# A nanobody against asparaginase, mutation by mutation

The binder covers a stretch of asparaginase from a Betaproteobacteria bacterium where helices, strands and loops meet. This surface mixes hydrophobic side chains with polar and charged ones.

Target sequence: MTSHEPLVFISCGGTIEKIYLPSSGTLGFDHSRVEKWLTSARLAPPWRCETLMLIDSLEMTAAHREALAARIAELPERHIIVLHGTDTMTESAQTLMLRRKADQVIVFTGAMVPAGLENSDAFFNLGLATSGVQLLSPGVYIAMSGRIFAADQAQKNHAEGMFESTKPNGSK

Starting nanobody (VHH): QVQLQESGGGLVQAGGSLRLSCAASGNTISNYIVGWYRQAPGKEREFVAGILKKFTDYADSVKGRFTISRDNAKNTVYLQMNSLKPEDTAVYYCAAFVNGSAHDYWGQGTQVTVSS

Structures are modelled, and whether a mutation strengthens, weakens or maintains binding is decided by computation, not measurement. Each candidate is made from and compared with the incumbent, the best design so far. Numbering is sequential along each chain and follows no antibody scheme.

## The CDR3 and CDR2 loops

For predicted binding to the target, is the F97W/N99T candidate an upgrade or a downgrade?

A downgrade. These CDR3 mutations enlarge an aromatic ring and replace an amide with a branched, hydroxyl-bearing side chain. Neither the start nor the candidate can be placed reliably on the target, so contacts cannot explain the result.

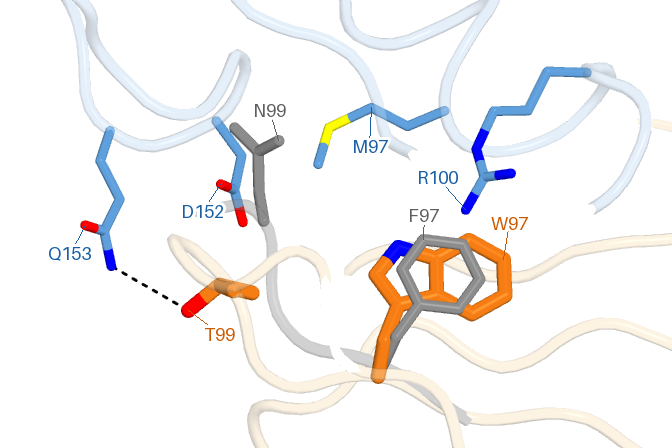
F97W/N99T near target Met97, Arg100, Asp152 and Gln153, with the old binder laid onto the new pose (old side chains gray, new ones orange, target residues blue). The close-ups each come from a single predicted structure, whose polar contacts are dashed; only those that persist from model to model count as bonds in the text.

Would the nanobody be expected to bind better or worse after K53M/Y58D?

Worse. CDR2 loses a positive charge and an aromatic ring while acquiring a negative charge. The binding mode remains uncertain, leaving no structural explanation, and the starting design stays.

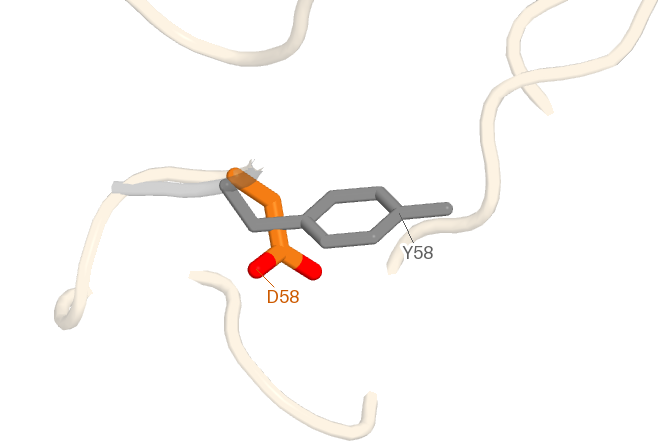
Y58D, with the old binder laid onto the new pose and no target residue near enough to draw.

F55L: keep or toss, going by predicted binding?

Keep; modelled binding improves. The nanobody now takes a well-defined position, with Leu55 of CDR2 resting against Gln94 in a target helix. A smaller, nonaromatic side chain may fit more easily, though there are no reliable earlier contacts to compare. This candidate becomes the incumbent.

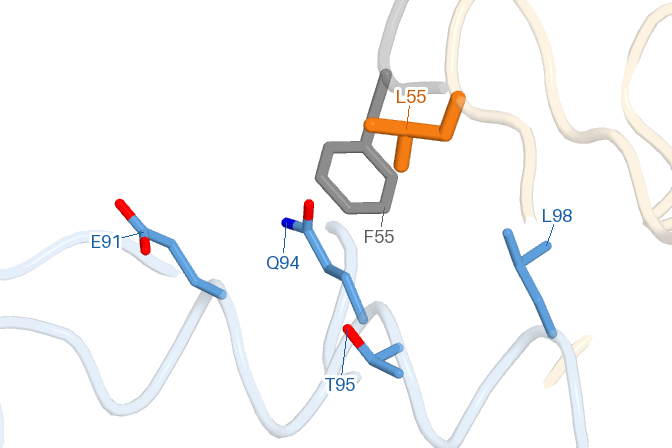
F55L beside target Glu91, Gln94, Thr95 and Leu98.

## Along the target's helices

Is A59I an upgrade or a downgrade for computed binding?

Neither; a sideways move. Whether alanine or isoleucine, this CDR2 residue only grazes target Arg99. The extra bulk finds no new packing, and Ala59 stays.

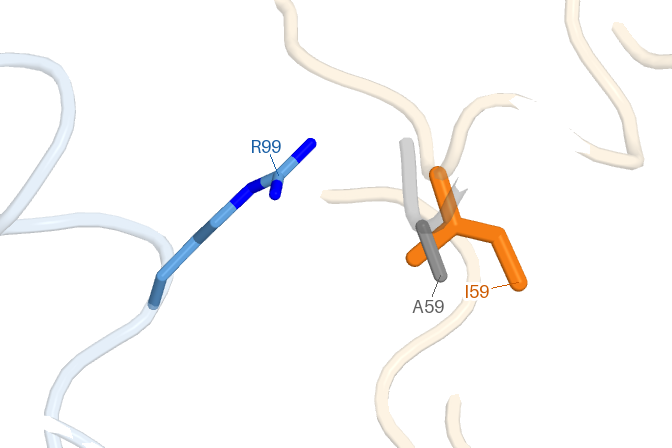
A59I beside target Arg99.

Is binding predicted to be better or worse after I33N/L55F?

Neither; it should be similar. In CDR1, Ile33 nestles against target Met97 and Leu98, which the polar Asn33 hardly reaches. Meanwhile, Phe55 extends the leucine's contact with target Gln94 to Thr95 and Leu98.

Elsewhere, binder Leu52 meets target Gln94, and hydrogen bonds form from binder Tyr37 to the target's Leu98 backbone and from the binder's Asp60 backbone to target Glu66. Binder Asp57 loses its packing against Leu98. Gains and losses may cancel, and the incumbent stands.

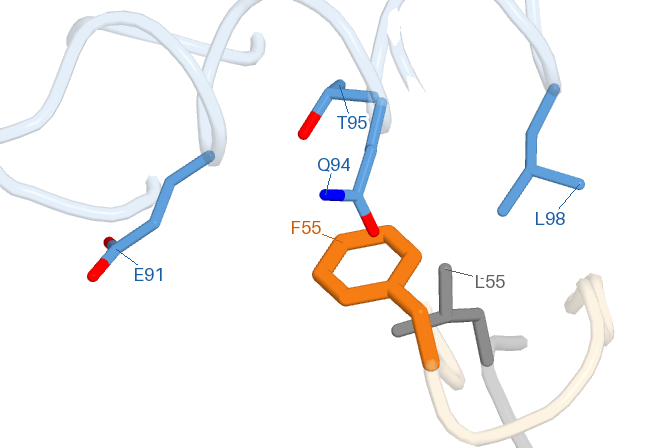
L55F beside target Glu91, Gln94, Thr95 and Leu98.

D57L/F97H: keep or toss, on modelled binding?

Keep; predicted binding improves. In CDR2, Asp57 lies against target Leu98 and Arg99, forming a salt bridge with the arginine. Leu57 gives up that bridge but spreads across target Glu66, Thr95, Leu98 and Arg99, while binder Leu55 also reaches Leu98. Leucine plausibly suits this patch because even charged side chains offer nonpolar carbon stems.

In CDR3, Phe97 skims target Arg100, and His97 skims both it and Met97. The contacts point toward position 57, but the paired change cannot assign credit. Both mutations carry forward.

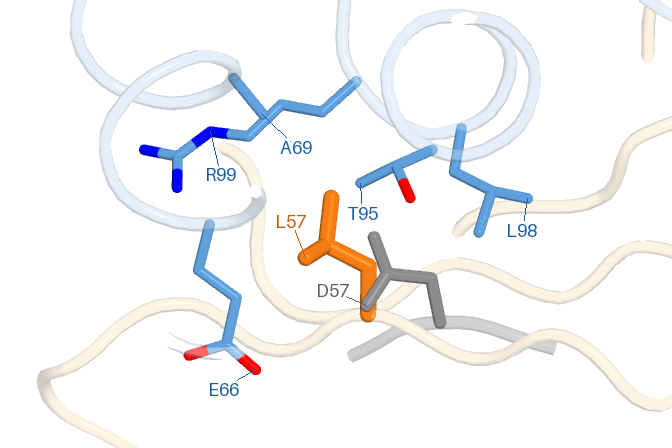
D57L among target Glu66, Ala69, Thr95, Leu98 and Arg99.

For expected binding, is I51W an upgrade or a downgrade?

A downgrade. Ile51 in CDR2 brushes target Leu98, whereas tryptophan makes no lasting target contact. Binder Leu55 loses target Gln94 and Leu98, and binder Leu57 also loses Leu98. New contacts from binder Ile33 to Gln94, and from Tyr37 and Phe47 to Leu98, apparently fail to compensate. The large ring may reshape the loop.

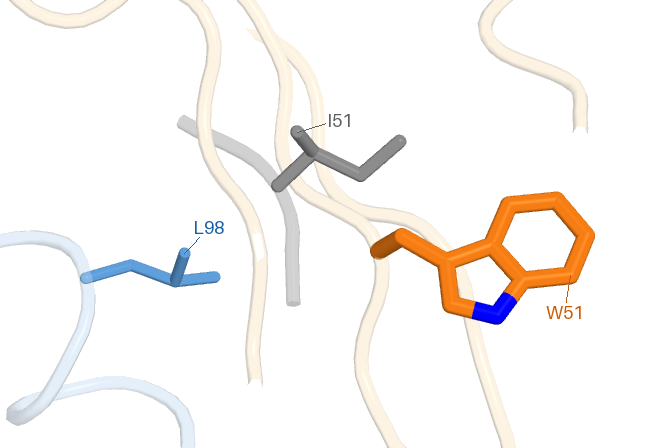
I51W with target Leu98.

Should the nanobody bind better or worse after I51V?

Worse, by prediction. Valine brushes target Leu98 just as isoleucine does, and binder Asn99 gains packing against target Val140, so the contacts do not explain the decline. Since both larger and smaller replacements lose, Ile51 may help support CDR2 from within. It stays.

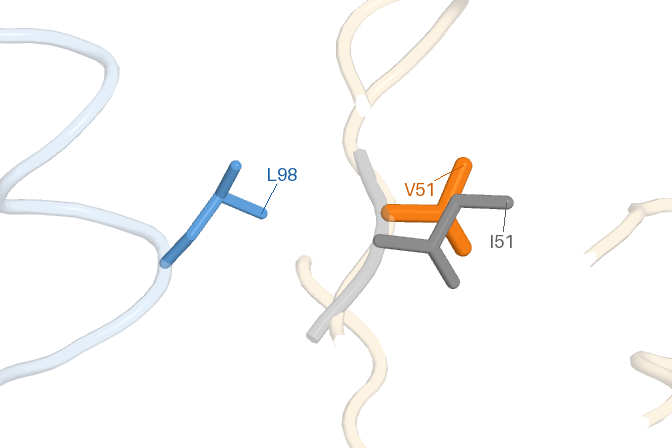
I51V with target Leu98.

## The strands and neighboring helices

N99H: keep or toss, as far as computed binding goes?

Toss; predicted binding worsens. Asn99 in CDR3 sits against target Met97 and Gly139 and hydrogen-bonds to the Val140 backbone. Histidine preserves all this and adds target Tyr141 and Ala150, but binder Leu55 loses target Leu98. Accommodating the ring may shift the binder at the expense of its helix packing.

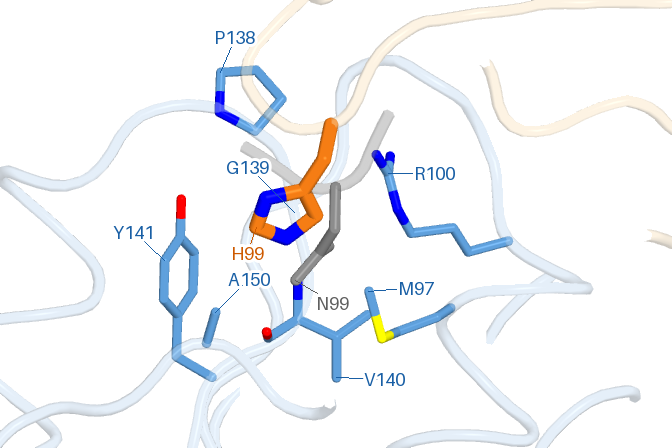
N99H among target Met97, Gly139, Val140, Tyr141 and Ala150.

Is the L55F/L57D candidate a predicted upgrade or downgrade?

A downgrade. Both CDR2 positions revert to their starting residues. Phe55 retains target Gln94 but loses Leu98, while Asp57 trades the leucine's broad packing for a salt bridge with target Arg99. Binder Leu52 picks up target Asp152. The leucine pair seems to offer more than these replacements, and it stays.

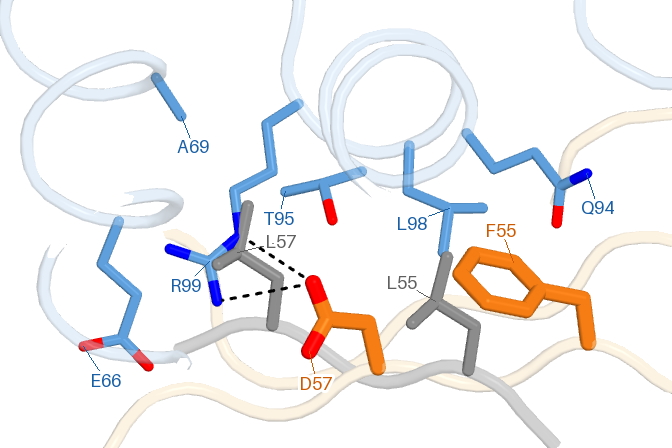
L55F/L57D beside target Glu66, Gln94, Thr95, Leu98 and Arg99.

Would modelled binding be better or worse after L57Q?

Far worse. Glutamine still lies against target Leu98 and Arg99, but it loses Thr95 and replaces packing against Glu66 with a hydrogen bond. Binder Lys63 loses its salt bridge to Glu66, although the unfavorable approach of binder Asp60 to that glutamate also disappears. The hydrogen bond probably does not repay the lost nonpolar contact and the cost of taking an amide out of water.

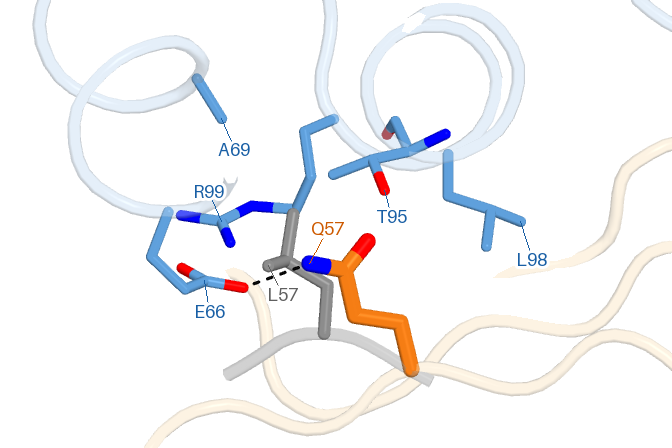
L57Q among target Glu66, Ala69, Thr95, Leu98 and Arg99.

## The target's loops and the helix beside them

D104W: keep or toss, for expected binding?

Keep; predicted binding improves greatly. Asp104 in CDR3 scarcely reaches Ala102 in a target loop, whereas tryptophan settles against it. A broad ring likely suits alanine's methyl group better than a carboxylate does, and removing the charge may also help. Trp104 joins the incumbent.

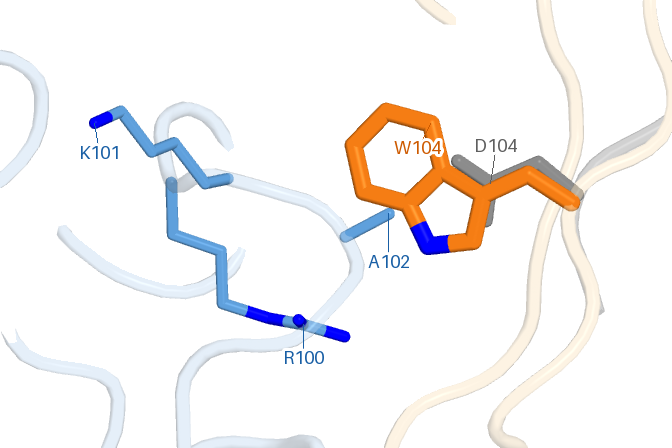
D104W beside target Arg100, Lys101 and Ala102.

With Trp104 in the binder, is I51W an upgrade or a downgrade for predicted binding?

A large downgrade. Like isoleucine, Trp51 only grazes target Leu98. Binder Tyr37 and Phe47 gain contacts with Leu98, and binder Leu52 meets target Gln94. However, binder Leu55 loses Leu98, and Leu57 loses target Glu66 and Thr95. Again, the added bulk seems to unsettle the CDR2 leucines.

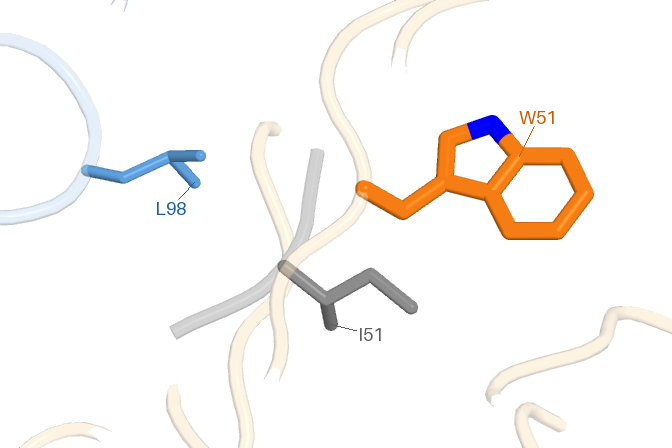
I51W shown with target Leu98.

Is the nanobody expected to bind better or worse after S101E/A102F?

Far worse. In the incumbent's CDR3, Ser101 lightly touches target Arg100, Ser137 and Pro138, and the binder's own Ala102 rests on Pro138. The candidate no longer has a dependable binding position. There may be little room for larger side chains here, but the effects of glutamate and phenylalanine cannot be separated.

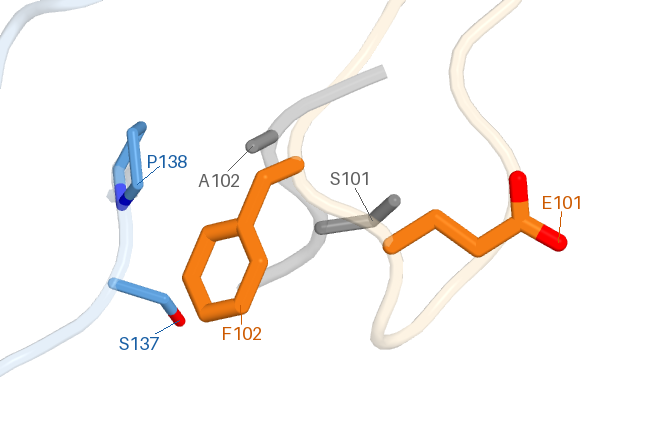
S101E/A102F near target Ser137 and Pro138, with the candidate laid onto the earlier design's pose.

L57H: keep or toss, judging by modelled binding?

Toss; predicted binding worsens. Histidine keeps the leucine's contacts with target Thr95, Leu98 and Arg99, but exchanges packing against Glu66 for a hydrogen bond. As with glutamine and aspartate, a polar interaction appears to be worth less here than leucine's nonpolar fit.

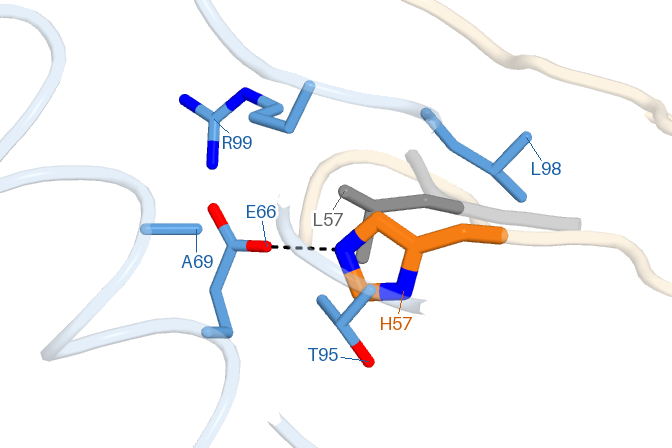
L57H among target Glu66, Ala69, Thr95, Leu98 and Arg99.

## The whole interface

The best design carries F55L/D57L/F97H/D104W. It has a confidently modelled interface and is predicted to bind far better than the start.

Final sequence: QVQLQESGGGLVQAGGSLRLSCAASGNTISNYIVGWYRQAPGKEREFVAGILKKLTLYADSVKGRFTISRDNAKNTVYLQMNSLKPEDTAVYYCAAHVNGSAHWYWGQGTQVTVSS

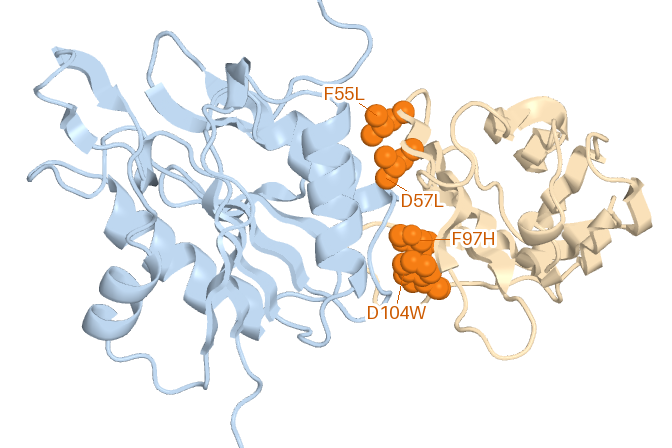
The final complex, with the target pale blue, the binder pale orange and side chains that differ from the start as orange spheres.

The predictions favor hydrophobic coverage of the target's helices, centered on Leu98. Binder Ile33, Leu55 and Leu57 supply it, flanked by framework Phe47 against target Arg99 and Lys63 paired with target Glu66. The preference for leucine is clearest at position 57, since phenylalanine at 55 holds even when accompanied by I33N.

In CDR3, they favor tryptophan at 104 against target Ala102, and compact residues along the target's Ser137 to Val140 stretch. There, binder Asn99 hydrogen-bonds to the Val140 backbone, the backbone of binder Gly100 bonds to Ser137 and Pro138, and binder Ala102 rests on Pro138.

They disfavor resizing binder Ile51, polar residues at 57, histidine at 99, and glutamate with phenylalanine at 101 and 102. Added contacts elsewhere tend not to improve predicted binding when they loosen the CDR2 leucines' hold on the helices.